The target is a Hint domain-containing protein.

Target sequence: MLNQKVGELKKKSVVGSNLPQPIEHQETQLAGLLSGTRVATPVGWSPVQTIGVGDEVLTFDCGLQEVTKVDLIRLWDGKGTCPSRFWPLEIPAKALGNRATTHVLPGQNLMIESDAAEALFGDPFTLIPAGATEGLRGVKRTPPEHAYFVVLLHFSQEQVVYSQSGALLFCPAFDDTPPELVTTQTTSYSALPMHEARYLAEHLGDQDSAACTYHPQGFGAAAVPA

Starting minibinder: MPPDDDDDDDRFDPNGRALMEEFRAALEAFESSPPGDNDEDNYRLFRRLQRLIIRLFAANPGSREVIELLAELAERFRRARRR

Co-folded model of the target and the binder:
């Protein structure tokens, strides 16, 4: 029933909207940009926690876009043992095309660039939930070393932003502007279902490894030795 | 040790300079494409530019020039869609 799902959504303020999984299990998946994540802005790589409503962020498909809403959610205060459900994924350098090791929550959607995605879907860029990669390519849950919170950046339309680590990070929409004012350029992203996202993640190494011999970034590329 | 021997020339390593030239060639091709003739071809060219920028960033992390190129690319694509 639509009314029941709306009621449950009100109770699940932290649930990532990007994961196509059974309702009860996916309602505990966490999303948001960890504090300290640096994203591309007109003034350089800015820590996500310093970004406010009205600030511009460089977006993947729409250039500079203004942030329309920011939510800050403390996930761990640094006391005692961090519950394992709050452990971020550690994504090693080069595991998903990222240049440097990055930490994201399992419910955070990532835009992945790959030859495999181009072969399968006709687009080298595909959005997947980060949790689909757990246990693959060295990706694992790692306890945080200190207190942290997450930042939810919102734009008038769904966007993907650039992080300094090379990860491409999905950000949700929040729009109180009339639709006719924002219809000139519309982006809509759909993350792959978990099983398709896992299939893609399992094959990233094959395509990227096959490309290593001709990869133009041999000195710093994720798939080539240093 | 001297501060920097070739600091002005080391903004991009040789791989980064080759990527920059490839990017500029692709950007010129994108700007020369007639708008509206083939939206799918324009989309694929834009995606190629995005792949080049991401790889250029990987070769030269933290470069403000890369951020400015990303901003310019996105703005030119937005204008090429006639909006």

Every verdict on binding here, like every structure, comes from prediction rather than measurement.

Would you expect Tyr43Phe, in the binder's second helix, to loosen its hold on the target?

No, the predicted hold tightens, and this variant becomes the incumbent, the best design so far and the basis for further mutations. Tyr43 hydrogen-bonds to target Asp123, whereas phenylalanine, lacking the hydroxyl, only grazes target Asp61 and Asp123. The binder shifts, bringing its Phe57 against target Arg99 and Gly166, so the benefit may come from the new seating.

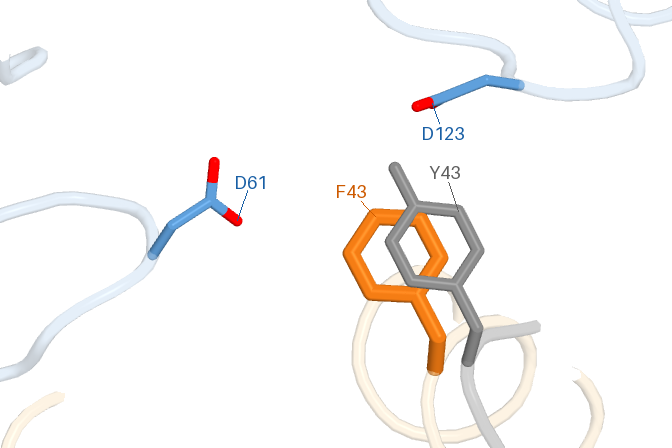
Tyr43Phe, with the old side chain in gray, the new one in orange, and target Asp61 and Asp123 in blue. These views use one predicted model apiece and draw its polar contacts as dashes; only those that persist from model to model count as bonds in the text.

Would Arg47His + Phe57Ala tighten or loosen the grip on the target?

Loosen it greatly, by prediction, so the incumbent stays. In the binder's second helix, Arg47 forms salt bridges with target Asp61 and Asp123 and lies against Phe60 and Phe125. Binder Phe57 rests on target Trp45, Arg99, Gln164 and Gly166. The variant cannot be placed reliably. Losing either the long cation or the broad ring could be costly, and the paired change cannot apportion the damage.

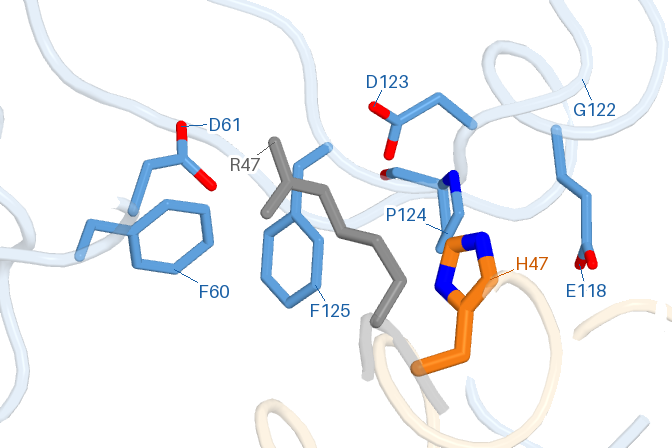
Arg47His laid onto the earlier design's pose, near target Phe60, Asp61, Asp123 and Phe125.

Does Arg51Asn disrupt the binder's association with the target?

Yes, modelled association is severely disrupted, and the mutation is dropped. From the second helix, Arg51 forms salt bridges with target Glu113, Asp115 and Glu118 while leaning on Pro124 and Phe125. With asparagine, no dependable bound arrangement emerges. A short, neutral side chain presumably can neither reach across this acidic cluster nor offset its charge.

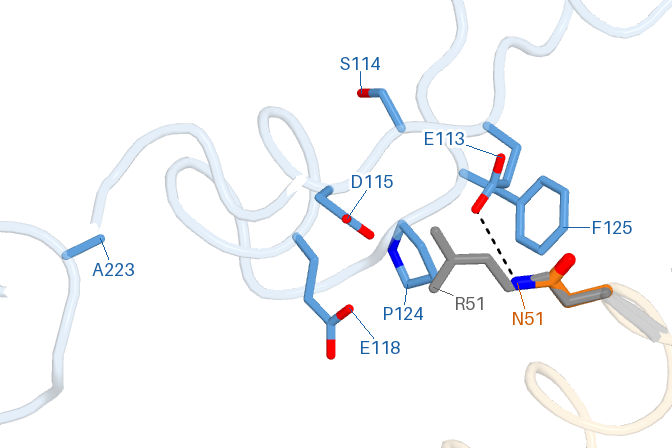
Arg51Asn with target Glu113, Asp115, Glu118, Pro124 and Phe125.

Can you tell whether Arg55Phe + Ser63Val improves affinity for the target?

Predicted affinity drops, and the incumbent stands. Binder Arg55, in the second helix, pairs with target Glu113, while the loop residue Ser63 touches target Trp45 and hydrogen-bonds to it, including through the backbone. The variant's placement is uncertain. Hydrophobic replacements cannot supply the same charge or side-chain hydrogen bond, which may explain the loss, though neither is tested alone.

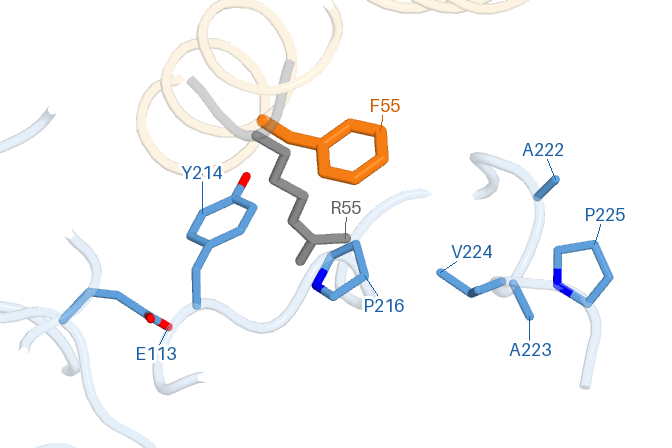
Arg55Phe with target Glu113, Tyr214, Pro216 and Ala222 through Pro225.

Does Ile53Val compromise recognition of the target?

No, computed recognition improves, and Val53 is carried forward. Neither side chain makes a lasting target contact from this second-helix position. Elsewhere, binder Val66 meets target Trp45 and binder Arg78 hydrogen-bonds to the backbone of target Cys62, while binder Gln50 loses its hydrogen bond to target Tyr162. Any benefit of trimming a methyl group appears to be indirect.

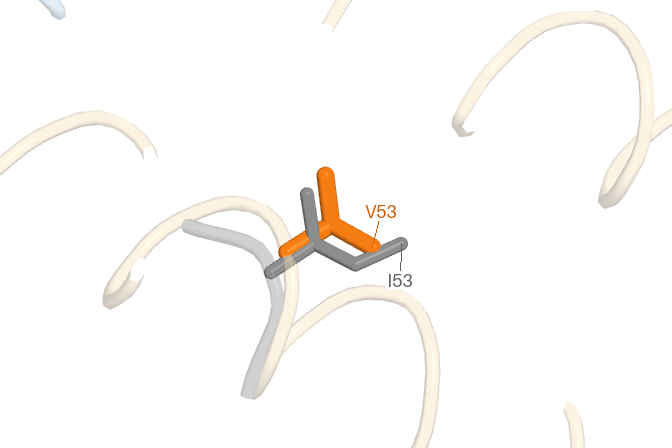
Ile53Val, with no target residue close enough to be drawn.

Is the Arg78Glu variant a better binder than the incumbent?

No, it is predicted to be poorer, and Arg78 stays. This third-helix arginine hydrogen-bonds to the backbone of target Cys62. Glutamate finds no stable partner, and binder Val66 also leaves target Trp45. In this pose, trading a hydrogen-bond donor for a carboxylate plausibly removes a useful tether.

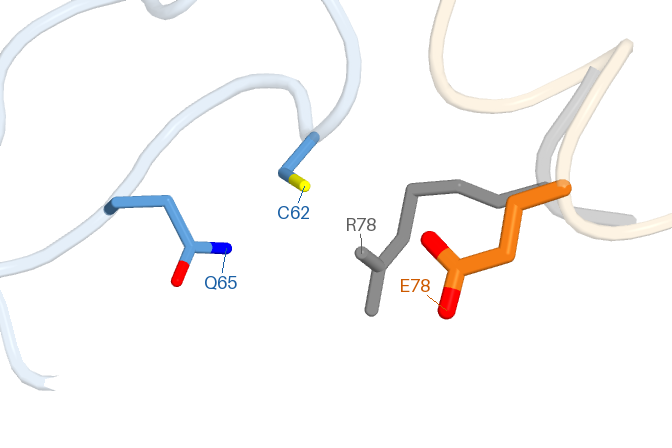
Arg78Glu with target Cys62 and Gln65.

Would you expect Glu68Met + Ala74Ile to loosen the binder's hold?

No, the modelled hold tightens, and both third-helix mutations join the incumbent. Glu68 has no persistent contact, but Met68 lies against target Pro42. Ala74 only brushes target Gly63, whereas Ile74 settles onto it. Larger nonpolar surfaces may suit the proline ring and the space over glycine, though neither mutation can be credited separately.

The binder also moves. Its Gln50 gains a hydrogen bond to target Asp61, and its Val53 and Phe57 reach target Tyr162 and Leu58, respectively. Its Arg47, Arg51 and Ile54 give up their respective contacts with target Phe60, Pro124 and Tyr162.

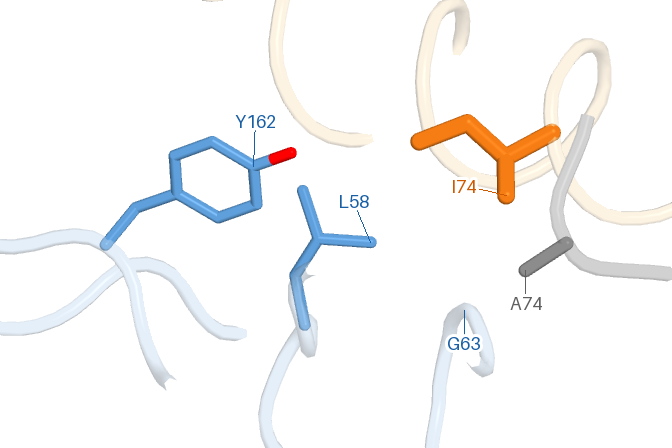
Ala74Ile with target Leu58, Gly63 and Tyr162.

Would Asp39Ala + Val53Ile tighten or loosen the grip?

Likely neither: the prediction is about the same, so the incumbent remains. Binder position 39, in the second helix, makes no sustained contact with either side chain, and both valine and isoleucine at 53 touch target Tyr162. Valine's earlier advantage may depend on the pose, or Asp39Ala may mask its loss.

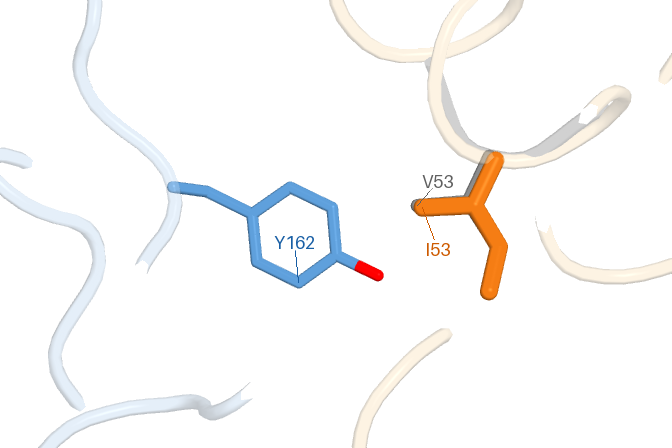
Val53Ile beside target Tyr162.

Does Ile54Leu disrupt association with the target?

No, predicted association is essentially unaffected, and Ile54 is retained. In the second helix, isoleucine contacts target Phe125, while leucine also reaches Tyr162 and Leu168. This hydrophobic patch seems to accept either isomer, and touching more of it brings no evident reward.

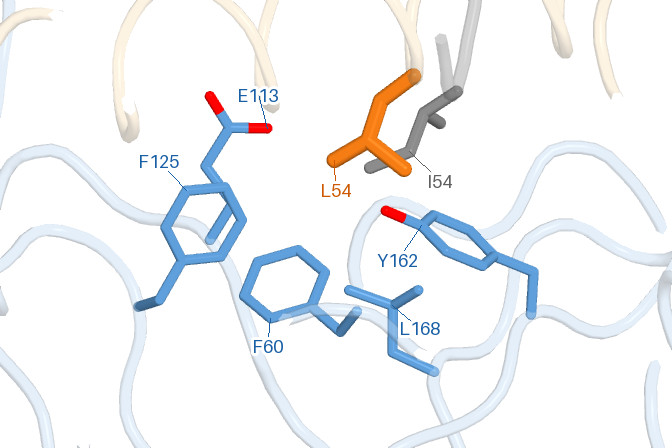
Ile54Leu with target Phe60, Glu113, Phe125, Tyr162 and Leu168.

Can you say whether Arg55His improves the binder's affinity?

Computed affinity drops, so Arg55 stays. In this incumbent the arginine has no consistent target contact. Histidine only skims target Glu113, and binder Arg51 regains target Pro124. These contacts do not explain the loss, although a positive charge near the target's acidic cluster may help even without a fixed salt bridge.

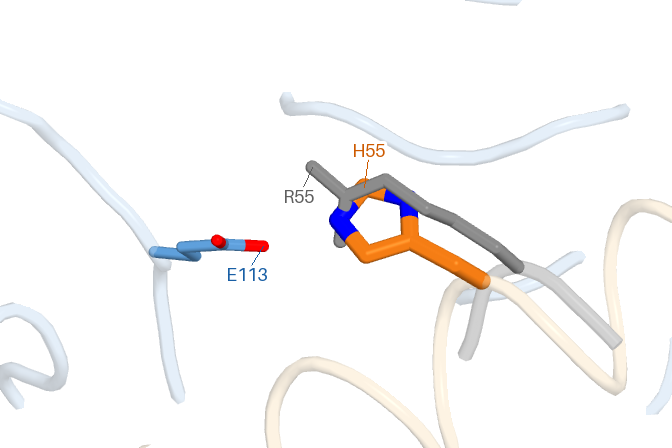
Arg55His beside target Glu113.

Does Ser63Val + Ala71Tyr compromise recognition of the target?

Yes, predicted recognition suffers, and neither mutation is kept. The binder's Ser63 now only grazes target Trp45, while valine nestles against Ala40, Gly44 and Trp45. In the third helix, however, Ala71 fits against target Leu64, which tyrosine hardly meets.

The pose shifts, bringing binder Ile67 and Leu70 onto target Leu58 and binder Arg51 onto target Pro124. Binder Phe46 leaves target Asp61, and the hydrogen bonds from binder Pro61 to target Gln164 and binder Arg64 to target Pro42 disappear. Tyrosine may be too bulky here, but Ser63Val has now appeared in two losing pairs and could also be responsible.

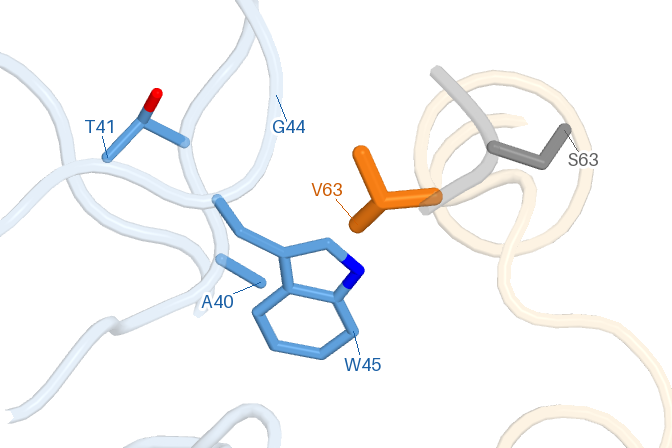
Ser63Val, with the old binder laid onto the new pose, near target Ala40, Thr41, Gly44 and Trp45.

Is the Phe46Leu + Arg78Tyr variant a better binder than the incumbent?

No, they are predicted to be on par, and the incumbent stays. Second-helix Phe46 rests against target Asp61, which the smaller leucine scarcely reaches. Arg78 now simply touches target Cys62, whereas tyrosine covers Asp61 through Gly63 and hydrogen-bonds to the Asp61 backbone. Binder Arg51 and Ile74 gain target Pro124 and Leu58, respectively, but binder Arg64 loses its bond to target Pro42. Gains and losses may cancel.

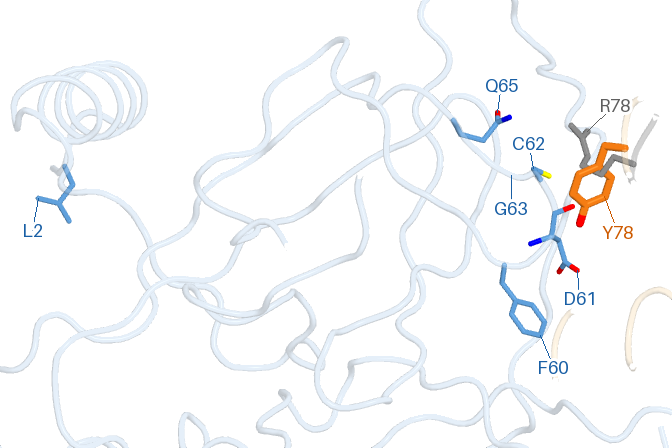
Arg78Tyr with target Phe60 through Gly63, and Gln65.

Would you expect Gln50Leu to loosen the binder's hold?

Yes, the computed hold loosens, so Gln50 remains. This second-helix glutamine lies against target Phe60 and Phe125 and hydrogen-bonds to Asp61 and the Phe60 backbone. Leucine touches the same residues, but its side chain cannot make those bonds, which suggests the amide matters. Also lost are the salt bridge from binder Arg47 to target Asp61 and the backbone hydrogen bond from binder Pro61 to target Gln164.

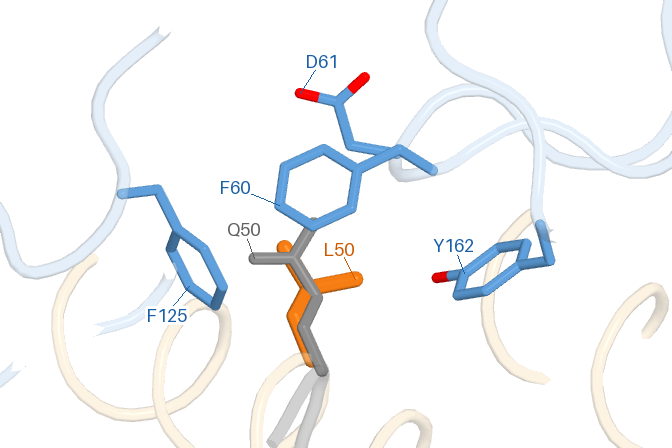
Gln50Leu with target Phe60, Asp61, Phe125 and Tyr162.

Would Gly62Leu + Arg78Glu tighten or loosen the grip?

Tighten it, according to the prediction, and this variant becomes the incumbent. In the binder's loop, Gly62 only brushes target Trp45 and Gln164, while Leu62 makes a backbone hydrogen bond to Trp45. Glu78 gives up arginine's contact with target Cys62 and just grazes Asp61.

As the binder resettles, its Arg51, Ile54 and Phe57 gain target Pro124, Tyr162 and Ser163, respectively. Its Phe46 contact and Gln50 hydrogen bond with target Asp61 go, as does its Val53 contact with target Tyr162. Since Arg78Glu alone was unfavorable, Leu62 may supply the benefit by restricting the loop, but that earlier comparison used a different incumbent.

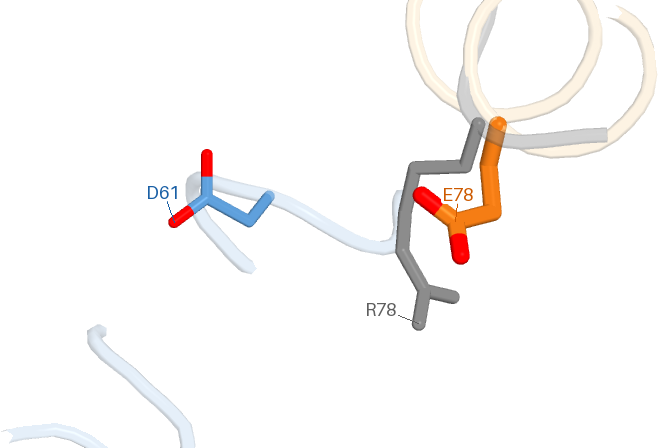
Arg78Glu, with the old binder laid onto the new pose, beside target Asp61.

Does Ile54Leu + Leu70Ala disrupt association with the target?

No, modelled association is about the same, and the incumbent is kept. Either residue at binder position 54 contacts target Phe125, Tyr162 and Leu168. Third-helix Leu70 touches target Tyr162, while alanine only skims Leu58. The pose changes: binder Phe43 meets target Asp123, and binder Phe46 and Gln50 re-engage target Asp61. In exchange, binder Gln50, Arg51 and Phe57 lose target Phe125, Asp115 and Ser163, respectively. This rearrangement may compensate for the smaller side chain.

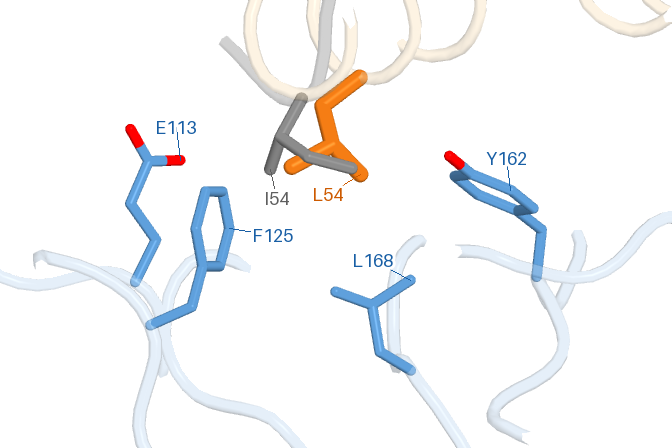
Ile54Leu with target Glu113, Phe125, Tyr162 and Leu168.

Can you tell whether Ala58Asp improves affinity for the target?

Predicted affinity drops, and Ala58 stays. This second-helix alanine lightly touches target Lys94, Gly97 and Arg99. Aspartate adds a salt bridge and a backbone hydrogen bond to Lys94, so the contacts alone do not explain the result. Stripping water from the carboxylate may cost more than the new pairing returns.

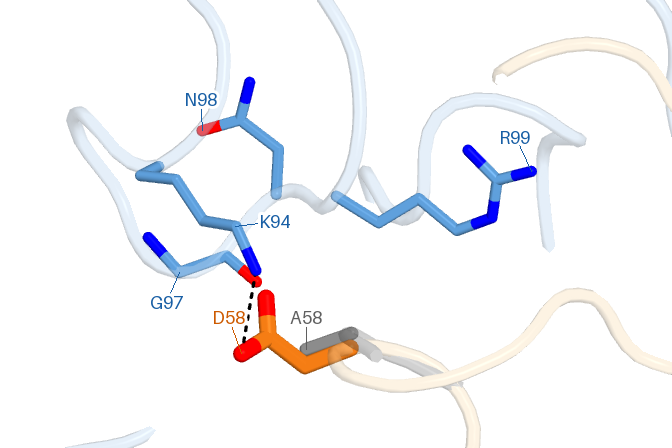
Ala58Asp with target Lys94, Gly97, Asn98 and Arg99.

The best design overall carries Tyr43Phe + Ile53Val + Gly62Leu + Glu68Met + Ala74Ile + Arg78Glu. It is predicted to bind far better than the starting design, with a confidently modelled interface.

Final sequence: MPPDDDDDDDRFDPNGRALMEEFRAALEAFESSPPGDNDEDNFRLFRRLQRLVIRLFAANPLSREVIMLLAELIERFERARRR

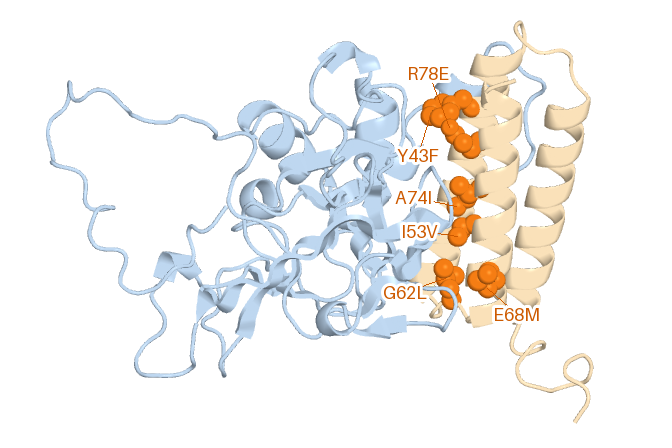
The whole final complex, with the target in pale blue, the binder in pale orange, and side chains that differ from the start as orange spheres.

The predictions favor a second helix that presents positive charge to the target's acidic residues. Binder Arg51, facing target Glu113, Asp115 and Glu118, has the clearest support. Arginine is also preferred at 55, which in the final design pairs with target Glu113 and Asp115, and probably at 47, which bridges target Asp61 and Asp123. Position 50 favors glutamine, whose amide can bond to the backbone of target Phe60.

Nonpolar contacts surround this polar core. Isoleucine or leucine at binder position 54 suits target Phe125, Tyr162 and Leu168. Binder Phe57 sets an aromatic ring against target Trp45, although its removal is tested only together with that of Arg47. The loop and third helix extend the interface: binder Leu62 and Arg64 hydrogen-bond to target Trp45 and Pro42, while binder Ile67, Met68, Ala71 and Ile74 cover the target around Trp45, Pro42, Leu64 and Gly63.

The predictions disfavor replacing the core arginines, putting leucine at 50 or aspartate at 58, and combining valine at 63 with an aromatic residue at 55 or 71. Preferences at 53 and 78 appear to depend on the surrounding design. Overall, preserving the charged and hydrogen-bonded core is favored over simply adding contacts.